# Side-chain changes in a minibinder against ribonuclease VapC

The target was VapC from Pseudomonadota, a ribonuclease of the kind found in bacterial toxin–antitoxin systems.

Target sequence: MIVVDCSYTMAMVMPDEQLPASIHQAIEGRLVAPALWPFEVANVLRNVVRRGRLQSDEIAEVCARLDVYGIEVLGHLDVAIQQRFAAAVAHDLTAYDAAYVDLAVQRRCPLATVDSRMAAAAQRAGVTVLN

Starting minibinder, 73 residues: NFDEALKRLFKILKKYGRELLRAVGGEDPEAREIGLKLLEVMHNPRKYSAEEIEELLKRVEEKYGISADDVPD

Predicted complex (target, then binder):
């Protein structure tokens, strides 16, 4: 099991990004993401179209690549808002980014990310980082 | 025709892609090479010709006995 964040997801599927160095290790594993991940990915795709990095008729291909990788969305953990706030403070991350690190900690599995702040927080929490 | 080659590529990848790509970490050198090439072509298909895509699909068929022609639209 490997938790993937939005930055790693974009590196996997955007044709103008280099595939992550760890991609071969990642595709062997069961790829998972927290329930916020679909909203983050959809928002990034909207923004790349608005900024002209992709055309809207290219989105179907990006989504087809994403579907091939088979990233499984895990349901929300019953975590109180106060616990989400405390995790964000403890990791020095947004609550959104902390949710990825916390999922990897809970599942005792690696985190795949190319975001340096999330990678550093994961390493401090004893999580193996793939990049 | 590139558009037809691309459609056929993604028919195979949609149905079998997970298993084909996982071979990259396996023990079979030919399966690893095919999986690596599928990964590269899938990532940016427009870097490759229709002929290169169809050759890759022929390698998949020869190795695994699977063809895009057998996958429903």
């Amino acid at each position: 099991m490997i938790v993937v964040d939005c930055s790693y997801t974009m590196a996997m599927v955007m044709p103008d990004e280099q595939l992550p160095a760890s991609i071969h290790q990642a595709i062997e594993g069961r790829l998972v993401a927290p329930a916020l991940w679909p909203f983050e990915v959809a928002n990034v795709l909207r923004n790349v179209v608005r900024r002209g990095r992709l055309q809207s008729d290219e989105i179907a291909e990006v989504c087809a690549r994403l579907d091939v990788y088979g990233i499984e969305v895990l349901g929300h953990l019953d975590v109180a808002i106060q616990q989400r706030f405390a995790a964000a403070v403890a990791h020095d991350l947004t609550a959104y980014d902390a949710a990825y690190v916390d999922l990897a900690v809970q599942r005792r599995c690696p985190l795949a990310t190319v975001d340096s702040r999330m990678a550093a927080a994961a390493q401090r929490a004893g999580v193996t980082v793939l990049n | 025709n590139f558009d037809e080659a691309l459609k056929r590529l993604f028919k195979i990848l949609k149905k079998y892609g997970r298993e084909l790509l996982r071979a990259v970490g396996g023990e079979d050198p030919e399966a690893r090479e095919i999986g690596l090439k599928l990964l590269e072509v899938m990532h940016n298909p427009r870097k490759y010709s229709a002929e290169e895509i169809e050759e890759l699909l022929k390698r998949v068929e020869e190795k695994y006995g699977i063809s895009a022609d057998d996958v429903p639209d």

The site comprised the target's loop around P15, the helix carrying H24 and I27, and the helical stretch from E61 to Y69. The binder faced it with two helices and the loop following the second. All structures and binding effects here were computed, not measured in a laboratory. Each mutant was compared with its parent, the best design at that point.

## R22A

R22A was predicted to preserve affinity. In binder helix 1, the arginine only grazed target I27 and E28, as did alanine, so there was apparently little to lose. The change was not kept.

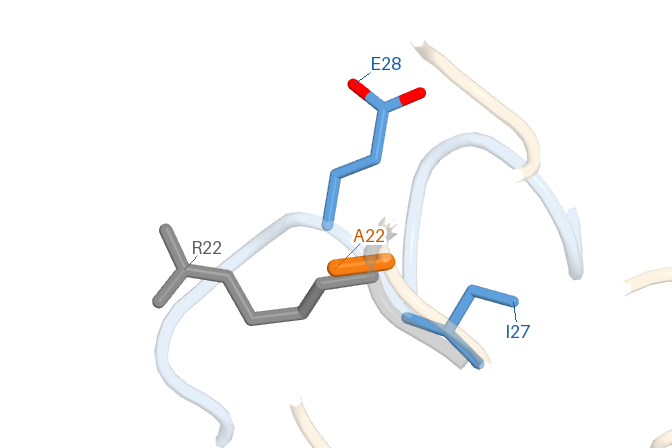
R22A beside target I27 and E28, with the old side chain gray, the new one orange and target residues blue. Here and below, any dashes link polar atoms that lie close in one sampled model; the text goes by what most predictions agree on, which may be fewer bonds.

## L39I + N44E

This pair seemed to hurt predicted binding badly. In helix 2, L39 had packed against target L19, I23 and Y69; isoleucine, which branches nearer the backbone, met L19 and I27 instead. In the binder loop, glutamate at 44 nearly lost asparagine's contact with target P15. Either change could have been responsible.

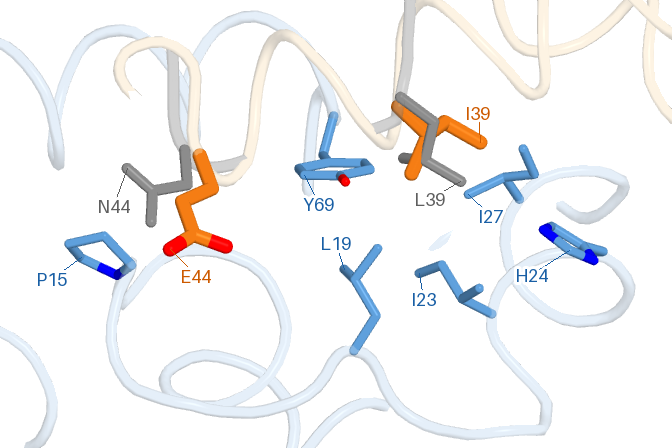
L39I + N44E with target P15, L19, I23, I27 and Y69.

## L13F + M42L

This mutant was expected to bind far less avidly than the parent. F13 in helix 1 packed on target V68, which leucine had only brushed. L42 in helix 2 retained methionine's contacts with target R65, V68 and Y69 and added a backbone hydrogen bond to R65. Binder F10 shifted from target R65 to E61, but the contacts did not explain so large a loss.

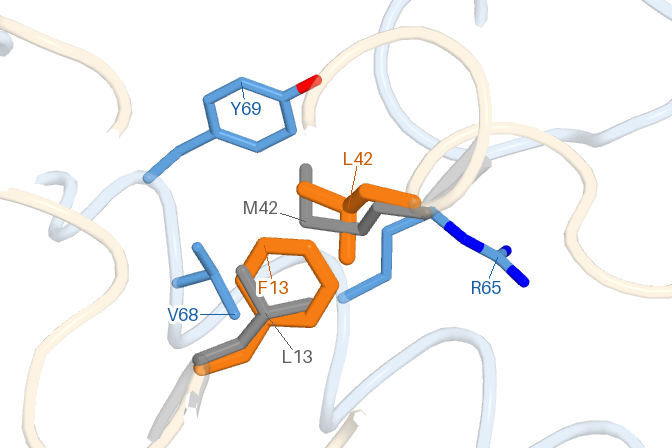
L13F + M42L with target R65, V68 and Y69.

## G25R + R46A

The modelled outcome of G25R + R46A was a loss. At the end of helix 1, R25 replaced glycine's backbone hydrogen bond to target E28 with a salt bridge and packed on target H24 and Q25. In the binder loop, A46 gave up the salt bridge to target E61, a cost that may have outweighed any gain.

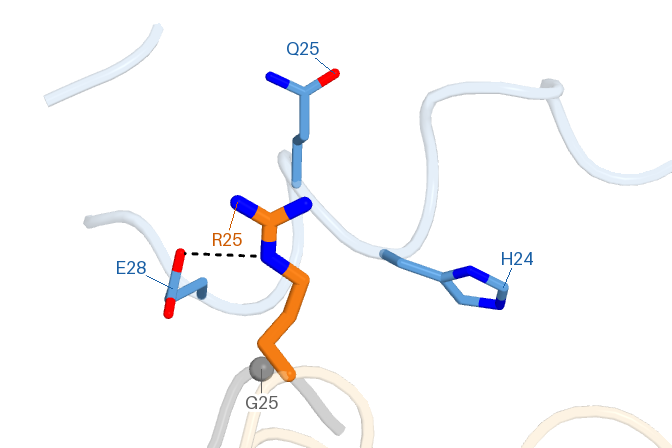
G25R with target H24, Q25 and E28.

## N44F

N44F was predicted to leave affinity about unchanged. Phenylalanine lay against target Q18, whereas asparagine had rested on P15. This loop position apparently tolerated an exchange of partners, but the parent was retained.

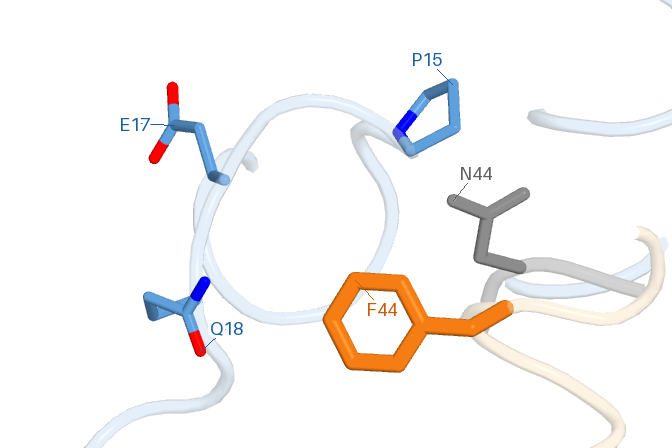
N44F with target P15, E17 and Q18.

## F10M + R18K

These helix 1 changes seemed to do little to predicted binding. M10 kept phenylalanine's packing on target A64 but not on R65. K18 hydrogen-bonded to the backbone of target Y69, where arginine had merely skimmed V68. A loss and a gain may have cancelled, and neither change was kept.

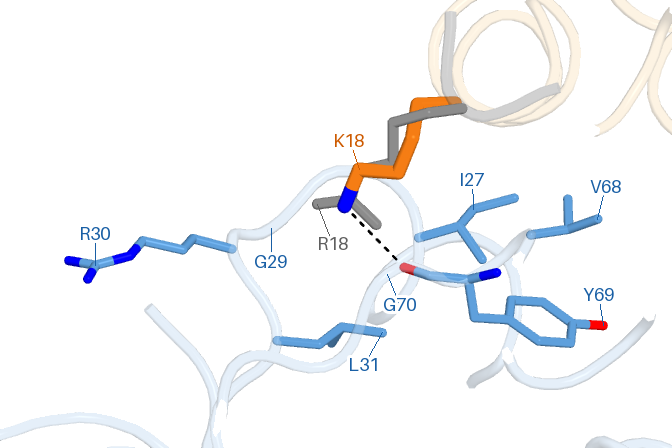
R18K with target V68, Y69 and G70.

## H43L

The H43L mutant was expected to bind much less avidly than the parent. This helix 2 histidine had hydrogen-bonded to the backbone of target M12, M14 and E17 while packing on V13 and L19. Leucine kept that packing and reached P15, but its side chain cannot form hydrogen bonds, so those backbone groups probably lost a valuable partner. Binder L39 also lost its packing on target L19 and I23.

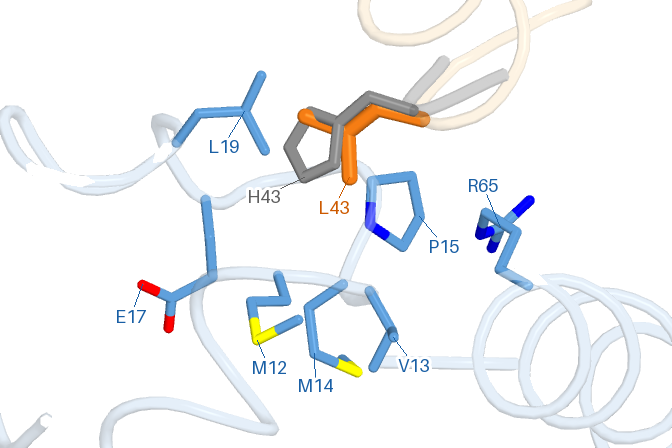
H43L with target M12, V13, M14, P15, E17 and L19.

## K14V + M42F

The computed outcome of K14V + M42F was essentially no change, and the parent stayed. Position 14 in helix 1 remained marginal to the interface. F42 packed on target R65 and V68 and made a backbone hydrogen bond to R65, though it lost methionine's contact with Y69. An aromatic ring appeared acceptable here, at least alongside V14.

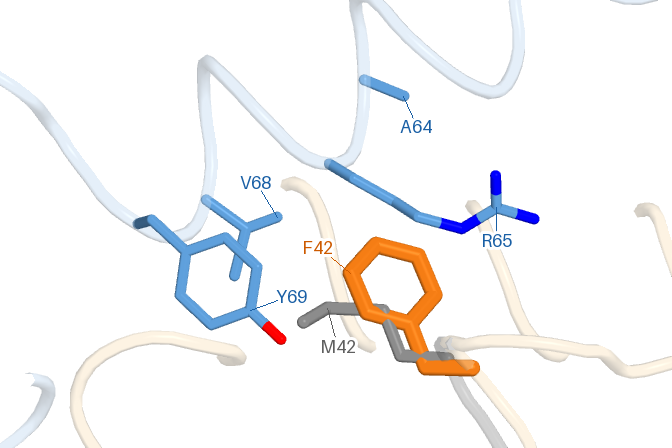
M42F with target R65, V68 and Y69.

## H43Q

H43Q was predicted to reduce affinity sharply. Glutamine still hydrogen-bonded to the target backbone, at A11, M14 and E17, but lost histidine's bond to M12 and its packing on V13. Binder L39 again lost contact with target L19 and I23. Taken with H43L, this suggested that the site needed both the polarity and the shape of the imidazole ring.

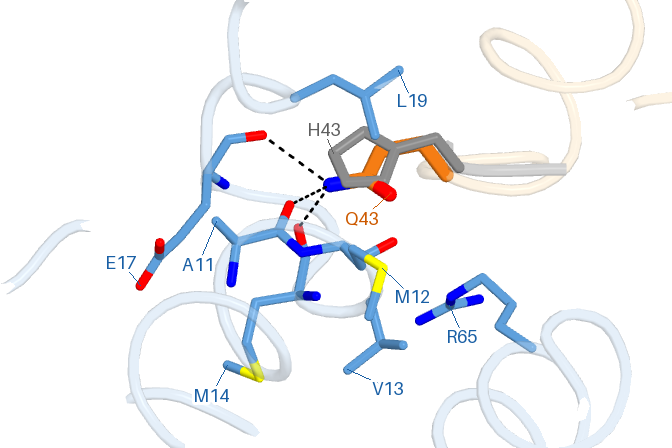
H43Q with target A11, M12, V13, M14, E17 and L19.

## G25N

G25N seemed to help predicted binding. Glycine had offered only a backbone hydrogen bond to target E28. Asparagine bonded to E28 and to the backbone of H24, and also packed on H24; its short amide plausibly suited this polar end of the target helix. Binder L21 and R22 gained contacts with target I27, while L36 loosened from H24. This mutant became the parent.

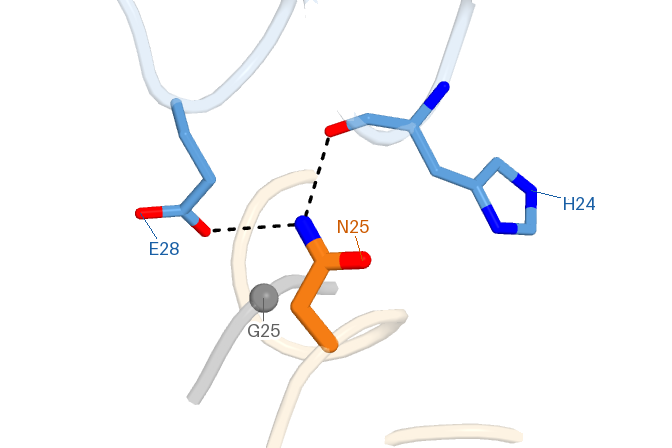
G25N with target H24 and E28.

## K14Y + M42E

This mutant was expected to bind far less avidly than the new parent. Y14 made no stable target contact, where lysine had brushed V68. E42 hydrogen-bonded to target Y69 but lost methionine's packing on V68 and its backbone bond to R65. Placing a carboxylate in a partly nonpolar patch was a plausible cost, although K14Y could have contributed.

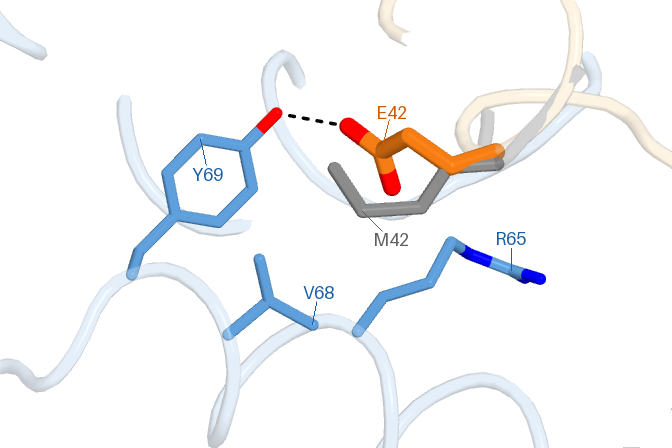
M42E with target R65, V68 and Y69.

## L21W + R22G

The predicted outcome of L21W + R22G was weaker engagement. W21 extended leucine's packing on target I27 to V68 and Y69. G22 lost the hydrogen bonds that arginine made in this parent to the backbone of target I27 and E28. Since R22A had been tolerated earlier, glycine's tendency to destabilize helices or tryptophan's bulk might also have mattered.

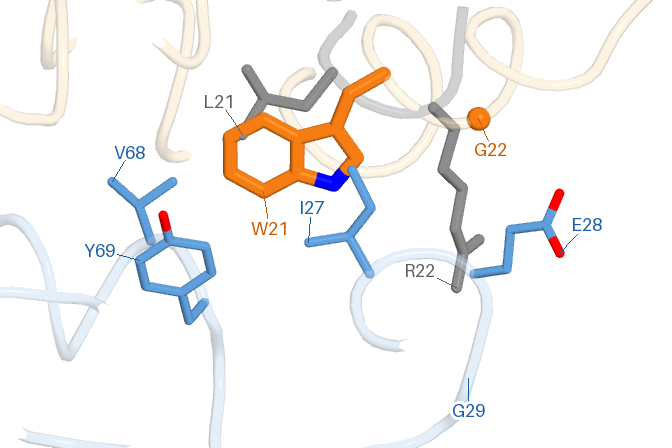
L21W + R22G with target I27, E28, V68 and Y69.

## L36E + L39V

These helix 2 changes were predicted to preserve affinity and were not kept. E36 packed on target H24, which leucine had only grazed. V39 retained just faint contact with the hydrophobic patch around target L19 and Y69 that leucine had packed against. Close packing at 39 was apparently dispensable, unless E36 compensated.

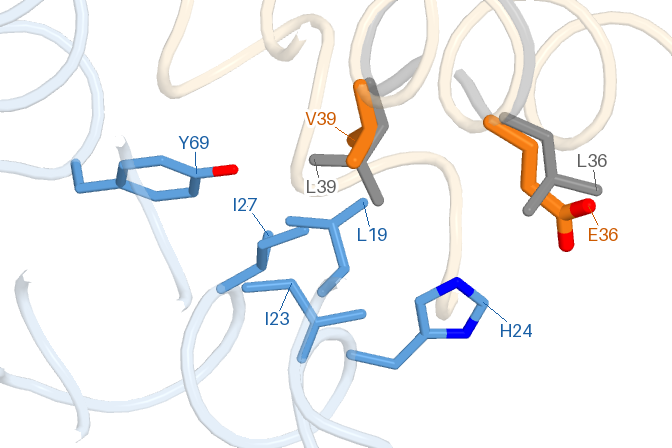
L36E + L39V with target L19, I23, H24, I27 and Y69.

## L6Y + R18K

This helix 1 pair seemed to improve predicted binding. Y6 packed on target E61, as leucine had. K18 kept the hydrogen bond to the backbone of target Y69 but lacked those that arginine made in this parent to I27 and G29. The contacts did not explain the gain, and with R18K previously neutral alongside F10M, neither change could take sole credit. Both joined G25N in the parent.

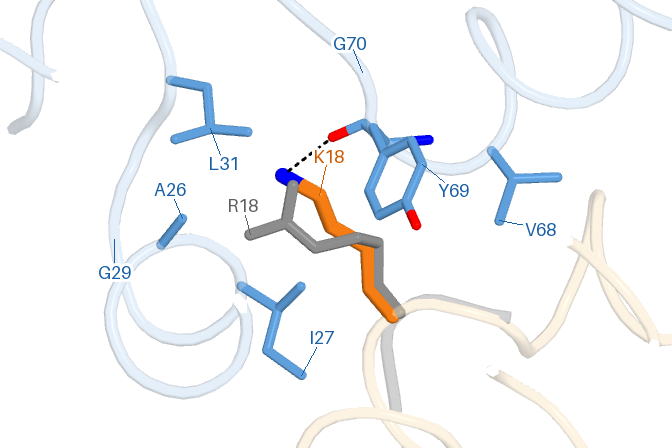
R18K with target I27, G29 and Y69.

## V24R + L36S

This mutant was predicted to bind less avidly than the updated parent. R24 in helix 1 packed on target H24 as valine had, and position 36 still hardly reached it. Elsewhere, binder K18 lost its bond to target Y69 and binder N25 its packing on H24, suggesting an indirect cost along helix 1.

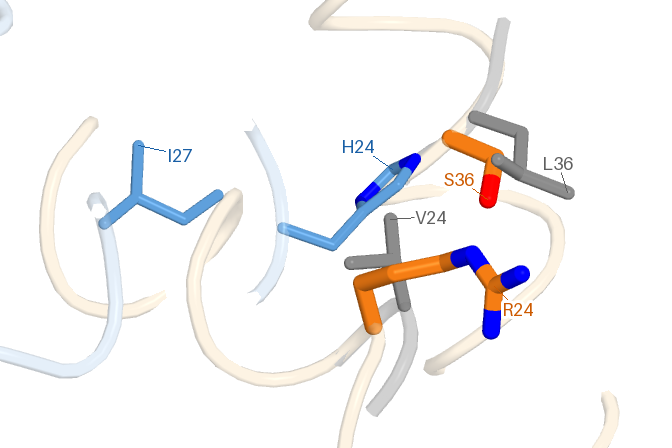
V24R + L36S with target H24 and I27.

## L21A + E27P

The modelled outcome of L21A + E27P was a decline in binding. A21 packed on target I27, which leucine had only skimmed in this parent. Binder loop position 27 had no lasting target contact with either residue. Binder R22 lost its hydrogen bonds to the backbone of target I27 and E28, perhaps because the smaller side chain or the rigid proline shifted the end of helix 1.

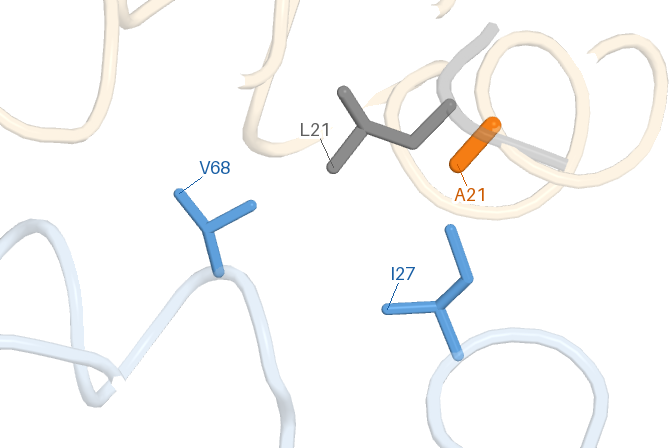
L21A with target I27 and V68.

## R46Y

R46Y was predicted to reduce affinity. Tyrosine packed on target E61 and hydrogen-bonded to it, but could not replace arginine's salt bridge. Binder H43 also lost its packing on target V13. Together with the mutant containing R46A, this suggested that E61 was best met by a positive charge.

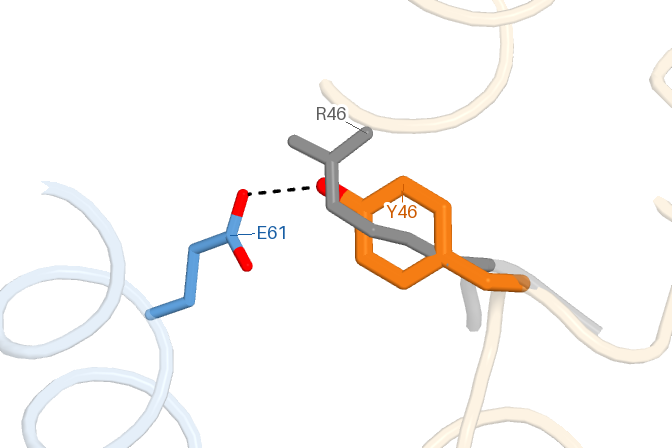
R46Y with target E61.

## M42Q + P45G

This pair seemed to hurt predicted binding. Q42 hydrogen-bonded to target Y69 and, through the backbone, to R65, but lost methionine's packing on R65, V68 and Y69. G45 gave up proline's faint contact with R65 and may have loosened the binder loop. As with E42, polar bonds appeared a poor substitute for packing, though the change was again not isolated.

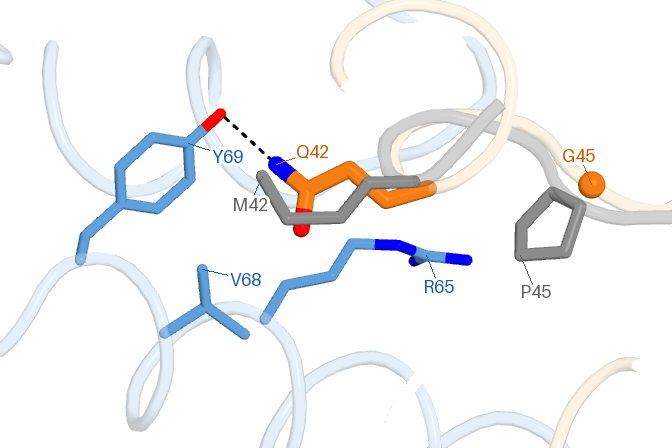
M42Q + P45G with target R65, V68 and Y69.

## Y48F

The Y48F mutant was expected to bind less avidly than the parent. Neither side chain at this loop position made steady target contact, yet binder L13 lost its packing on target V68, and binder L39 on target L19 and Y69. The hydroxyl may have supported the binder's own structure, but the contacts gave no direct explanation.

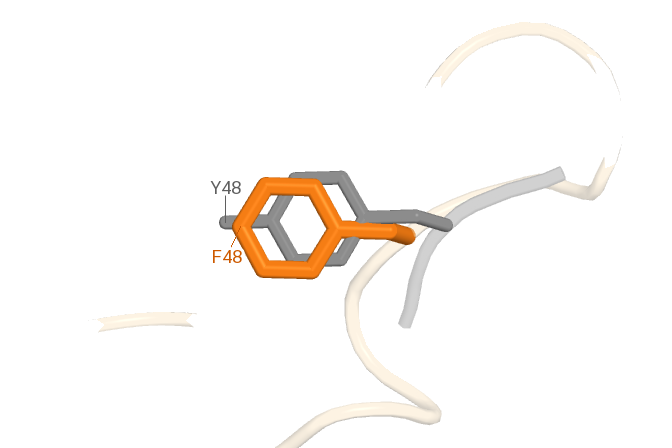
Y48F, with no target residue close enough to be drawn.

## The final design and what VapC favored

The best design carried L6Y + R18K + G25N. It was predicted to bind better than the starting design, with a confidently modelled interface.

Final sequence: NFDEAYKRLFKILKKYGKELLRAVNGEDPEAREIGLKLLEVMHNPRKYSAEEIEELLKRVEEKYGISADDVPD

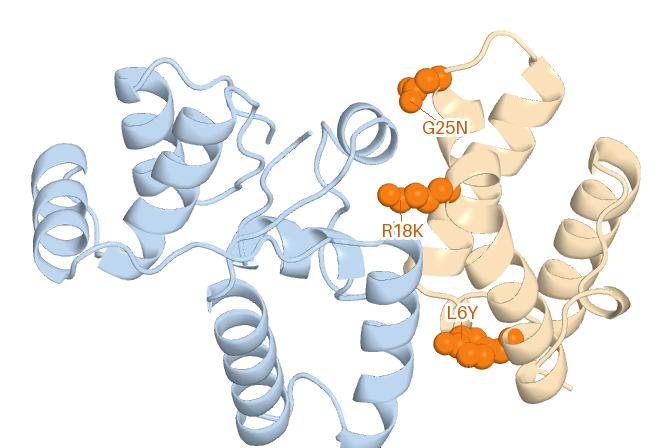
The final complex, with the target pale blue, the binder pale orange and side chains differing from the start as orange spheres.

The predictions most clearly favored histidine at binder position 43, bonding to the backbone of target M12, M14 and E17 while packing on V13 and L19. They also favored arginine at 46 opposite target E61, and asparagine at 25 against target H24 and E28. Binder Y6 and K18, meeting target E61 and Y69, were favored as a pair.

Between these polar contacts, binder F10, L13 and M42 covered the target surface from A64 to Y69, and L39 met target L19, I23 and Y69. On evidence from paired changes, position 42 suited methionine or phenylalanine, while mutants with leucine, glutamate or glutamine there fared worse. The predictions argued against replacing H43, removing the charge at 46 or dropping the hydroxyl of binder Y48, even when the change brought new contacts.